A tyrosine on the target, at the start of a helix just beyond a loop, lay against both the third and fourth helices of a 72-residue minibinder. The target was a RiboL-PSP-HEPN domain-containing protein from Gammaproteobacteria.

Target sequence: MKIRSLLELEEALDNDLAWRKHEISLITGQVSKSKNKIRSTLIRAAITLMYAHWEGHVKKSAQIYLTFLNHKAPKYSEMKDNFCHISLYEKFEEGFSIKRYTSQKEIFEYISSGLNCNFKVNCDKVVDTESNLKSQVFLNLMYQLGLDTTPFELRKNFIDQKLIKNRNAIAHGEKVSERELEEAYDDISNNLLSMIQTVHNMIKATASNSGFLKSS

Starting binder: SALLEAMLARLERAVEANPPASYERFLDQTSRELRRAFKTGEGISMDDLKRFFQAILETAARNPGFRAFMQQ

The two are predicted to dock like this:
């Protein structure tokens, strides 16, 4: 899909979130109707599925936003520093070695004059959730996109100790007590969709307000 | 910034130590820190980066052993 306008960005973001919300609604509805061992099984499935949509929408919305920016192609010199850091990070991942003198001259010259280039990044490589979107990985991605992390400062323990810990235990076939599963399910089902929606809304807002620019 | 000052201090110590192993340790550590800083944004502006890489180039100009190591 091409993201060439704010309208196309908003449509892509909305389409991606809509089916994820529907899936979450379906599995949580089945859990609410369930009892006994069937309930415990459905809760493990629900935690896994809700995590998948956390990672999935965060990743997809980041890629949509960077695709939109690749089309707008502002100059790096006009953009916030986090976008310049993406370009430098790509060079380091593509085999740049600081050990070589020629590489160091190249970086110095790039910083000194190359930031007048237009923004262009490999969206698939830059957006890396590590298949384990724990709090530090998530916050790094928010920084890379130039997004305000304040809404998530009090959410690190929820992400790491409720969402990630339980998803990993389930994925590794570990036995989690029914009490722990119920508590985790309550926390996740009550809070995760709101967090997904917040990321979604922040990306829409920053695209609309040209939040990627230094601007004064 | 604190990160820039730390990297500059390590560069100075590596050159003062003057064996090839100290240069390699400095460059390895610096590469890891820069990768992390680019991803997290912690502690380094584009001006700081420009100053750091300029300092490396100037150090290589002054220190033939360091320059020879980097040109391998």
């Amino acid at each position: 899909m091409k993201i060439r306008s704010l309208l196309e960005l908003e449509e892509a973001l909305d389409n991606d979130l809509a089916w994820r919300k529907h899936e979450i609604s379906l599995i949580t509805g089945q859990v609410s109707k369930s009892k006994n061992k069937i309930r415990s099984t459905l809760i493990r499935a629900a935690i896994t599925l809700m995590y998948a949509h956390w990672e999935g929408h965060v990743k997809k919305s980041a890629q949509i936003y960077l695709t939109f920016l690749n089309h707008k192609a502002p100059k790096y010199s006009e953009m916030k520093d986090n976008f310049c850091h993406i370009s430098l990070y790509e060079k380091f991942e593509e085999g740049f070695s600081i050990k070589r003198y020629t590489s160091q001259k190249e970086i110095f010259e790039y910083i000194s004059s190359g930031l007048n280039c237009n923004f262009k990044v490999n969206c698939d490589k830059v957006v890396d959730t590590e298949s384990n979107l724990k709090s530090q990985v998530f916050l790094n991605l928010m920084y890379q996109l130039g997004l305000d992390t304040t809404p998530f400062e009090l959410r690190k323990n929820f992400i790491d100790q409720k969402l990630i810990k339980n998803r990993n235990a389930i994925a590794h076939g570990e036995k989690v007590s029914e009490r722990e599963l119920e508590e985790a399910y309550d926390d996740i089902s009550n809070n995760l969709l709101s967090m997904i929606q917040t990321v979604h809304n922040m990306i829409k807002a920053t695209a609309s307000n040209s939040g990627f620019l230094k601007s004064s | 910034s604190a990160l820039l000052e730390a990297m500059l201090a390590r560069l100075e110590r590596a050159v003062e130590a003057n064996p090839p192993a100290s240069y390699e340790r400095f460059l390895d550590q610096t590469s890891r820190e820069l990768r992390r800083a680019f991803k997290t944004g912690e502690g380094i502006s584009m001006d700081d980066l420009k100053r750091f890489f300029q300092a490396i180039l100037e150090t290589a100009a002054r220190n033939p052993g360091f320059r020879a190591f980097m040109q391998q």

All structures and binding effects described here were predicted by computation, and none was measured in an experiment.

That tyrosine was Y101. Nearby, binder helix 3 ran along the target's F108 and I111, while helix 2 covered the target's Y89 and F92 and the loop bearing I98 and K99. Each round made one substitution in the parent, meaning the best design up to that point.

Round 1 made S31M in helix 2, where the serine only grazed the target's F92 and I98. Carrying S31M, the binder was predicted to attach less firmly, and the parent was kept. No reliable bound arrangement emerged, so there were no contacts to explain the loss.

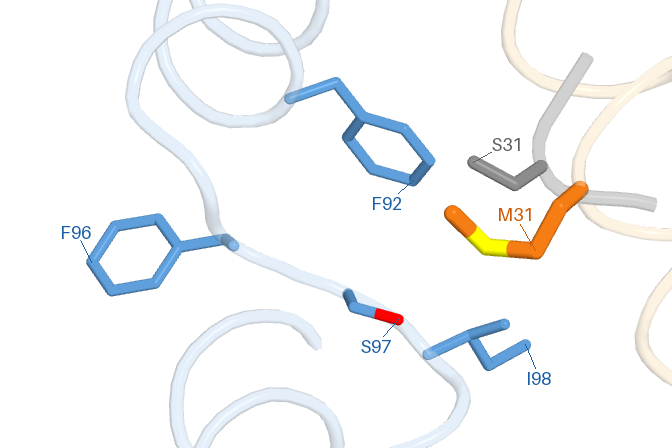
S31M beside target F92, S97 and I98, with the old side chain in gray, the new one in orange and target residues in blue. These views use one predicted model apiece and draw its polar contacts as dashes; the text follows the consensus of the predictions, so the two can differ.

Round 2 replaced the same lightly engaged serine with glutamate, S31E. With it in place, modelled binding was stronger, and this variant became the parent. The glutamate lay against target F92, S97 and I98, hydrogen bonding to S97 and to the backbone of I98. Since methionine had offered length without benefit, the gain probably came from a carboxylate able to accept hydrogen bonds from the loop.

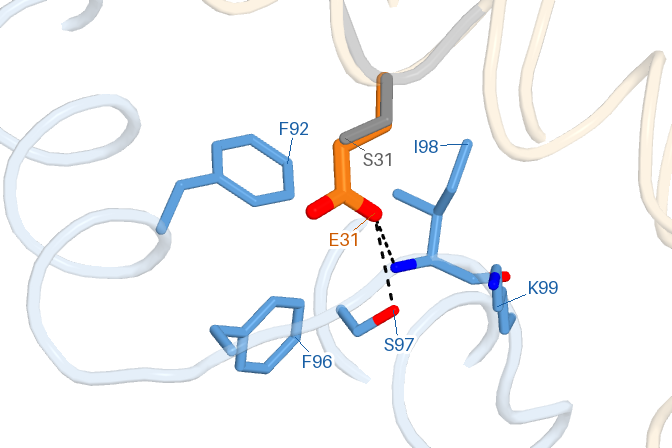
S31E with target F92 and the loop from F96 to K99.

Round 3 tried E24D, shortening a helix 2 residue that formed a salt bridge with target K99. Bearing this substitution, the binder had about the same predicted affinity, and the parent stood. Aspartate kept the bridge, suggesting that the flexible lysine could meet an acid of either length.

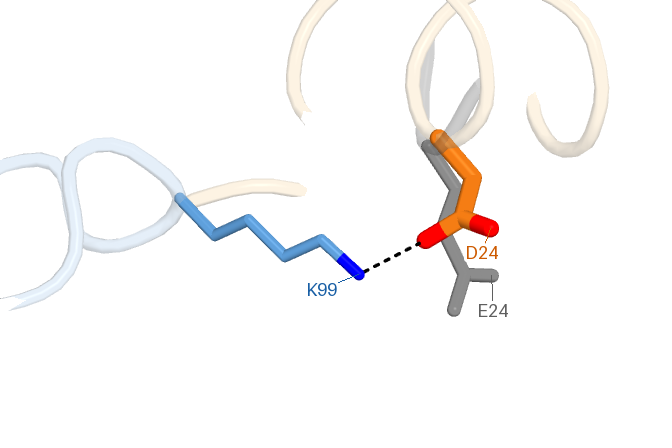
E24D next to target K99.

Round 4 made K50V in helix 3, where the lysine rested on target F108, I111 and S112. The prediction for K50V was that binding went up, and the substitution was carried forward. Valine touched only target I111. Elsewhere, binder R67 reached target Y101, while binder I44 lost its backbone hydrogen bond to target H85, and binder M46 and L57 left target L115 and Q104, respectively. A compact nonpolar group may have suited this hydrophobic patch better than a charged one.

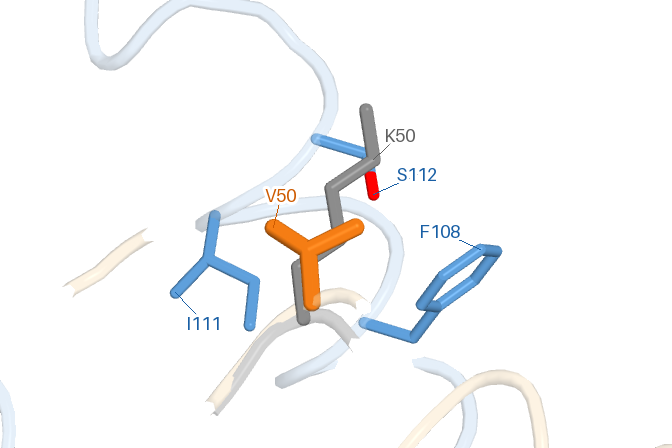
K50V facing target F108, I111 and S112.

Round 5 added a hydroxyl through F53Y, on a helix 3 ring nestled among target I98, Q104, I107 and F108. Carrying F53Y, the binder was expected to attach far less firmly, so phenylalanine stayed. The tyrosine traded target I98 for I111, and binder R67 came off target Y101, although the I44 backbone bond to the target returned. The likely cost was burying a polar group without a hydrogen-bonding partner.

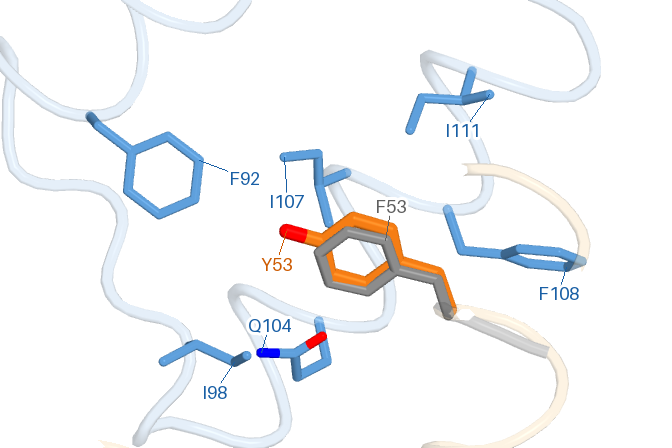
F53Y among target I98, Q104, I107, F108 and I111.

Round 6 tested D28Y, at a helix 2 aspartate that shared target K99 with binder E24. With D28Y in place, computed binding was far weaker than for the parent, which was retained. The complex could not be modelled with confidence. Loss of the salt bridge was a plausible cause, though the ring's bulk might also have mattered.

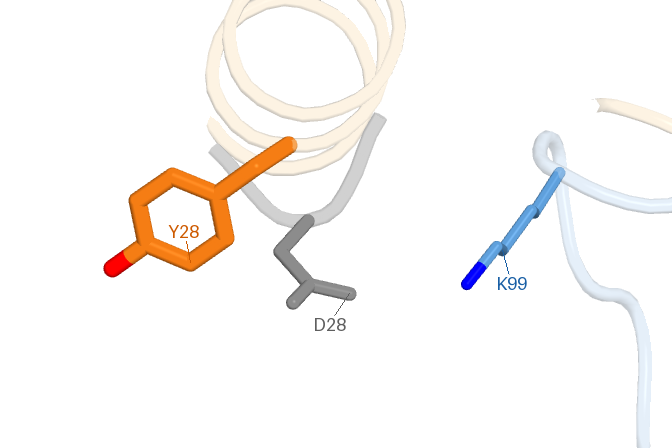
D28Y next to target K99.

Round 7 made M46L near the start of helix 3, where methionine contacted target D81, C84, L88 and I111. Bearing M46L, the binder was predicted to bind much less strongly, and the substitution was dropped. Of those target residues, leucine kept only C84, while picking up L115. The shorter, branched chain apparently could not reach target L88 and I111, and new contacts from binder I44, L49 and V50 did not compensate.

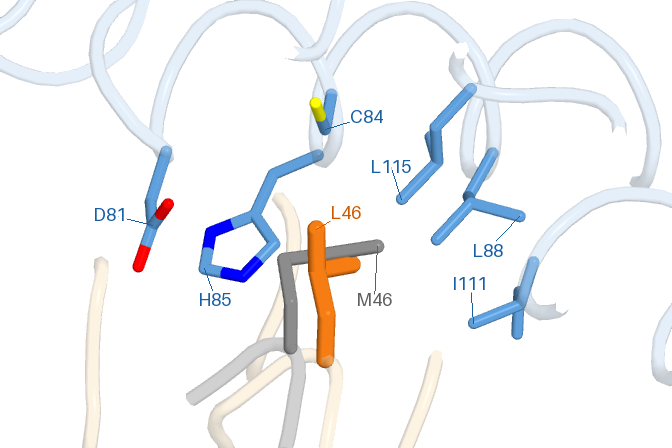
M46L among target D81, C84, L88, I111 and L115.

Round 8 introduced L57F at a helix 3 leucine lying on target Y101, K105 and F108. The computed call for L57F was that binding fell sharply, leaving the parent unchanged. Phenylalanine kept those partners and added target Q104, but binder A60 and R67 lost target Y101, and binder M70 lost target K99. The larger ring may have pushed its neighbours away, outweighing polar contacts regained by binder K39 and I44.

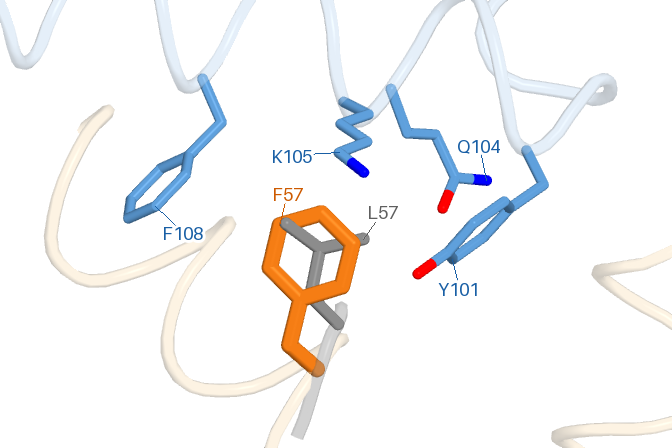
L57F against target Y101, Q104, K105 and F108.

Round 9 made G41L in the loop between binder helices 2 and 3, where glycine just brushed target H85 and Y143. Carrying G41L, the binder was modelled as attaching far less firmly, and glycine was kept. No dependable placement on the target resulted. A side chain here might have crowded the target or strained a turn that needed glycine's backbone freedom.

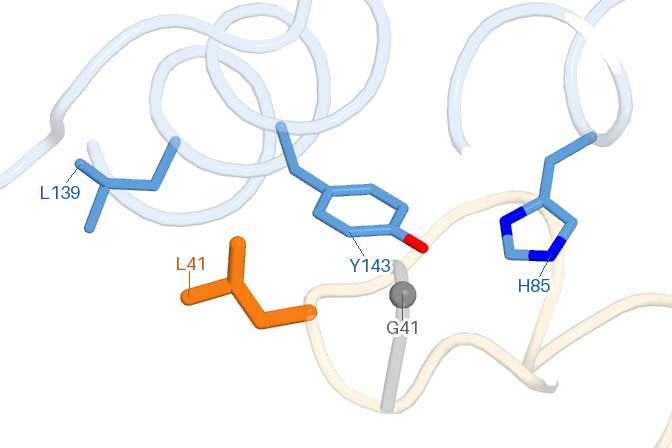
G41L near target H85, L139 and Y143.

Round 10 tried F53V, removing the ring that sat among target I98, Q104, I107 and F108. With F53V in place, predicted binding was weaker, so the parent remained. Valine touched only target F108 and I111, and neighbouring helix 3 contacts shifted, with binder L57 leaving target Y101. It probably underfilled the pocket, which seemed less costly than the hydroxyl of tyrosine.

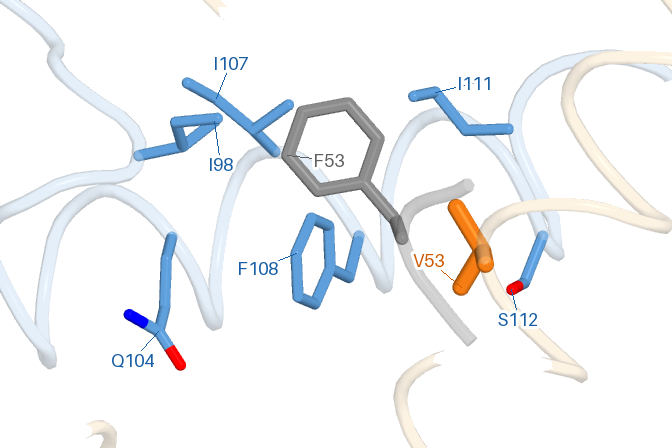
F53V among target I98, Q104, I107, F108 and I111.

Round 11 tested M46I, at the methionine spanning target D81, C84, L88 and I111. Bearing M46I, the binder was expected to bind far less strongly, and methionine stayed. Isoleucine made a backbone hydrogen bond to target D81 and touched C84 and L115, but like leucine it missed L88 and I111. Together, these variants suggested that the position depended on methionine's long, unbranched shape.

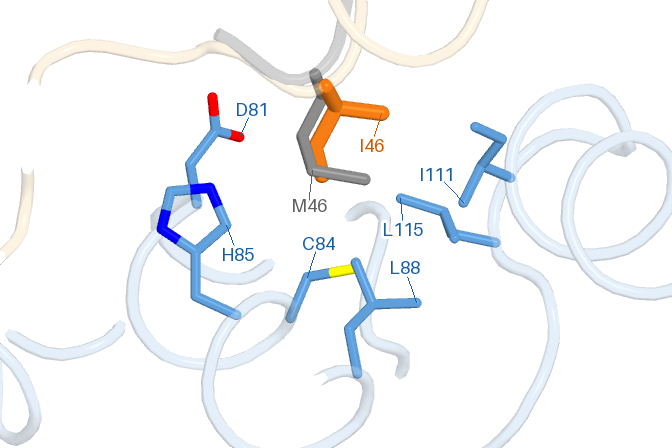
M46I among target D81, C84, L88, I111 and L115.

Round 12 made E31W, replacing the glutamate that hydrogen bonded to target S97 and the I98 backbone. The prediction for E31W was a steep drop in binding, and the parent was kept. No trustworthy bound structure was obtained. Tryptophan could not accept hydrogen bonds as the carboxylate had, and it may also have been too large for the space beside the loop.

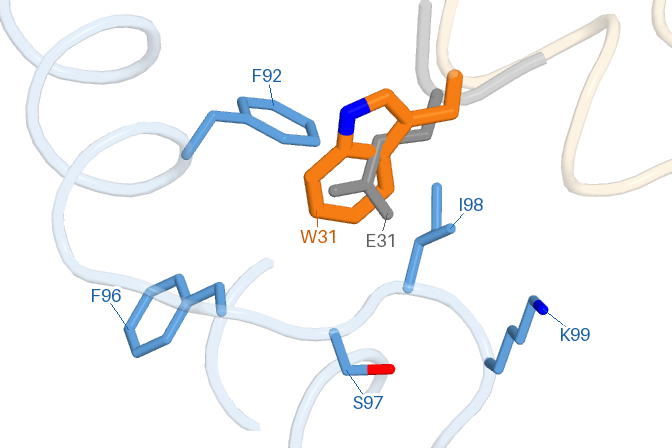
E31W with target F92 and the loop from F96 to K99.

Round 13 introduced F38D in helix 2, where the ring lay against target H85, L88, Y89 and F92. Carrying F38D, the binder was predicted to hold on far less firmly, and the substitution was set aside. Its position on the target was uncertain. Presumably a small, charged side chain could not cover this largely aromatic surface and was costly to strip of water.

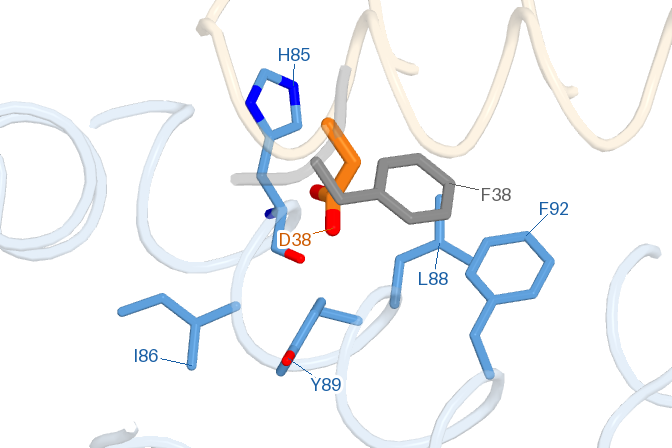
F38D facing target H85, L88, Y89 and F92.

Round 14 made R67L in helix 4, where the arginine leaned on target Y101. With R67L in place, computed binding was stronger, and the variant became the parent. Leucine also rested on target Y101, while binder A60 lost touch with it. The contacts alone did not explain the gain, though leucine may have offered the ring a better nonpolar partner with less flexibility to give up.

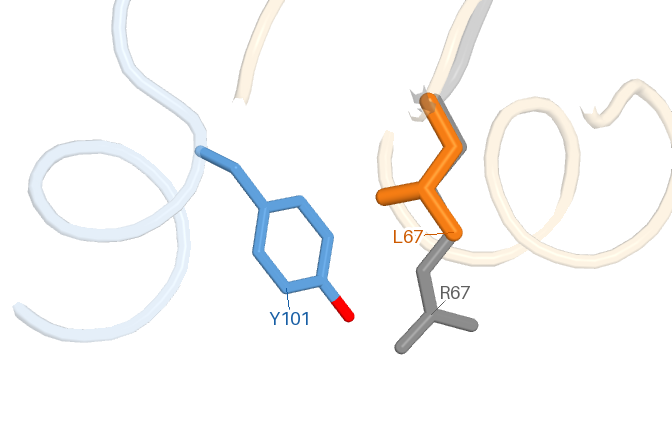
R67L beside target Y101.

Round 15 tried L27V, at a helix 2 leucine set against target I98 and K99. Bearing L27V, the binder was modelled as binding much less strongly, so leucine was retained. Valine touched the same residues, but binder M46 lost target D81 and binder Q71 lost target Y101. Its shorter reach or lower helix propensity might have altered how the whole binder sat.

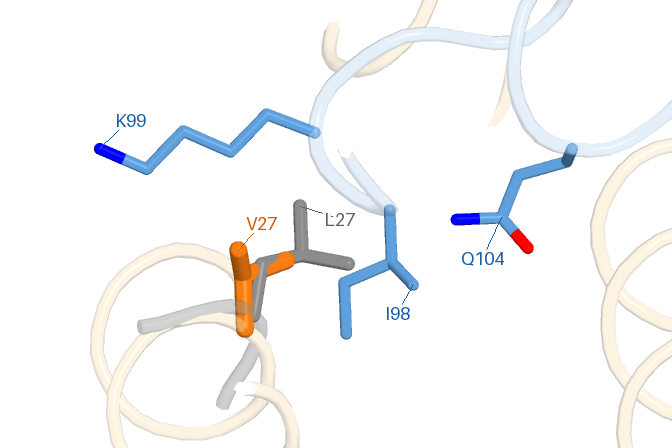
L27V with target I98, K99 and Q104.

Round 16 made G41V, at the loop glycine that skimmed target H85 and Y143. The computed call for G41V was that binding went far down, and the parent stood. As with leucine, no convincing complex emerged, consistent with a position short of room or reliant on glycine's backbone angles.

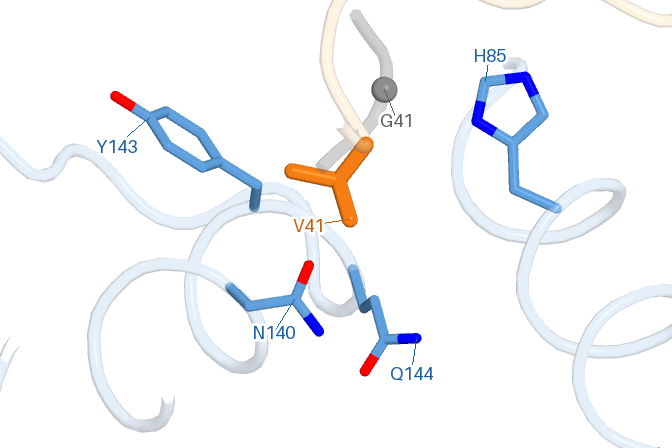
G41V near target H85, N140, Y143 and Q144.

The best design overall carried S31E, K50V and R67L. It was predicted to bind far better than the starting binder, and its interface was modelled with confidence.

Final binder: SALLEAMLARLERAVEANPPASYERFLDQTERELRRAFKTGEGISMDDLVRFFQAILETAARNPGFLAFMQQ

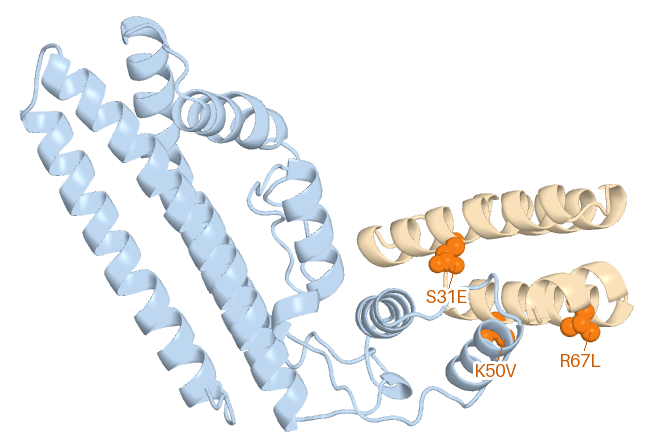
The whole final complex, with the target in pale blue, the binder in pale orange and the side chains changed by S31E, K50V and R67L as orange spheres.

Taken together, the predictions favored acidic binder residues facing the target's loop: glutamate at 31 to hydrogen bond with target S97 and the I98 backbone, and aspartate at 28 plus either acid at 24 to pair with target K99. Around these they favored closely fitted nonpolar side chains. Binder L27 covered target I98 and K99, binder F38 lay on the target helix from H85 to F92, and binder M46 reached target L88 and I111. Binder F53 filled the space between target I98 and F108, binder V50 met target I111, and binder L57 and L67 rested on target Y101.

The predictions disfavored methionine or tryptophan at binder position 31, tyrosine at 28, aspartate at 38 and branched side chains in place of G41. Even conservative substitutions were best avoided at the fitted positions, where valine at 27, leucine or isoleucine at 46, tyrosine at 53 and phenylalanine at 57 each carried a large predicted cost. Shrinking F53 to valine also weakened modelled binding, so side-chain length and shape appeared to matter along with hydrophobic character.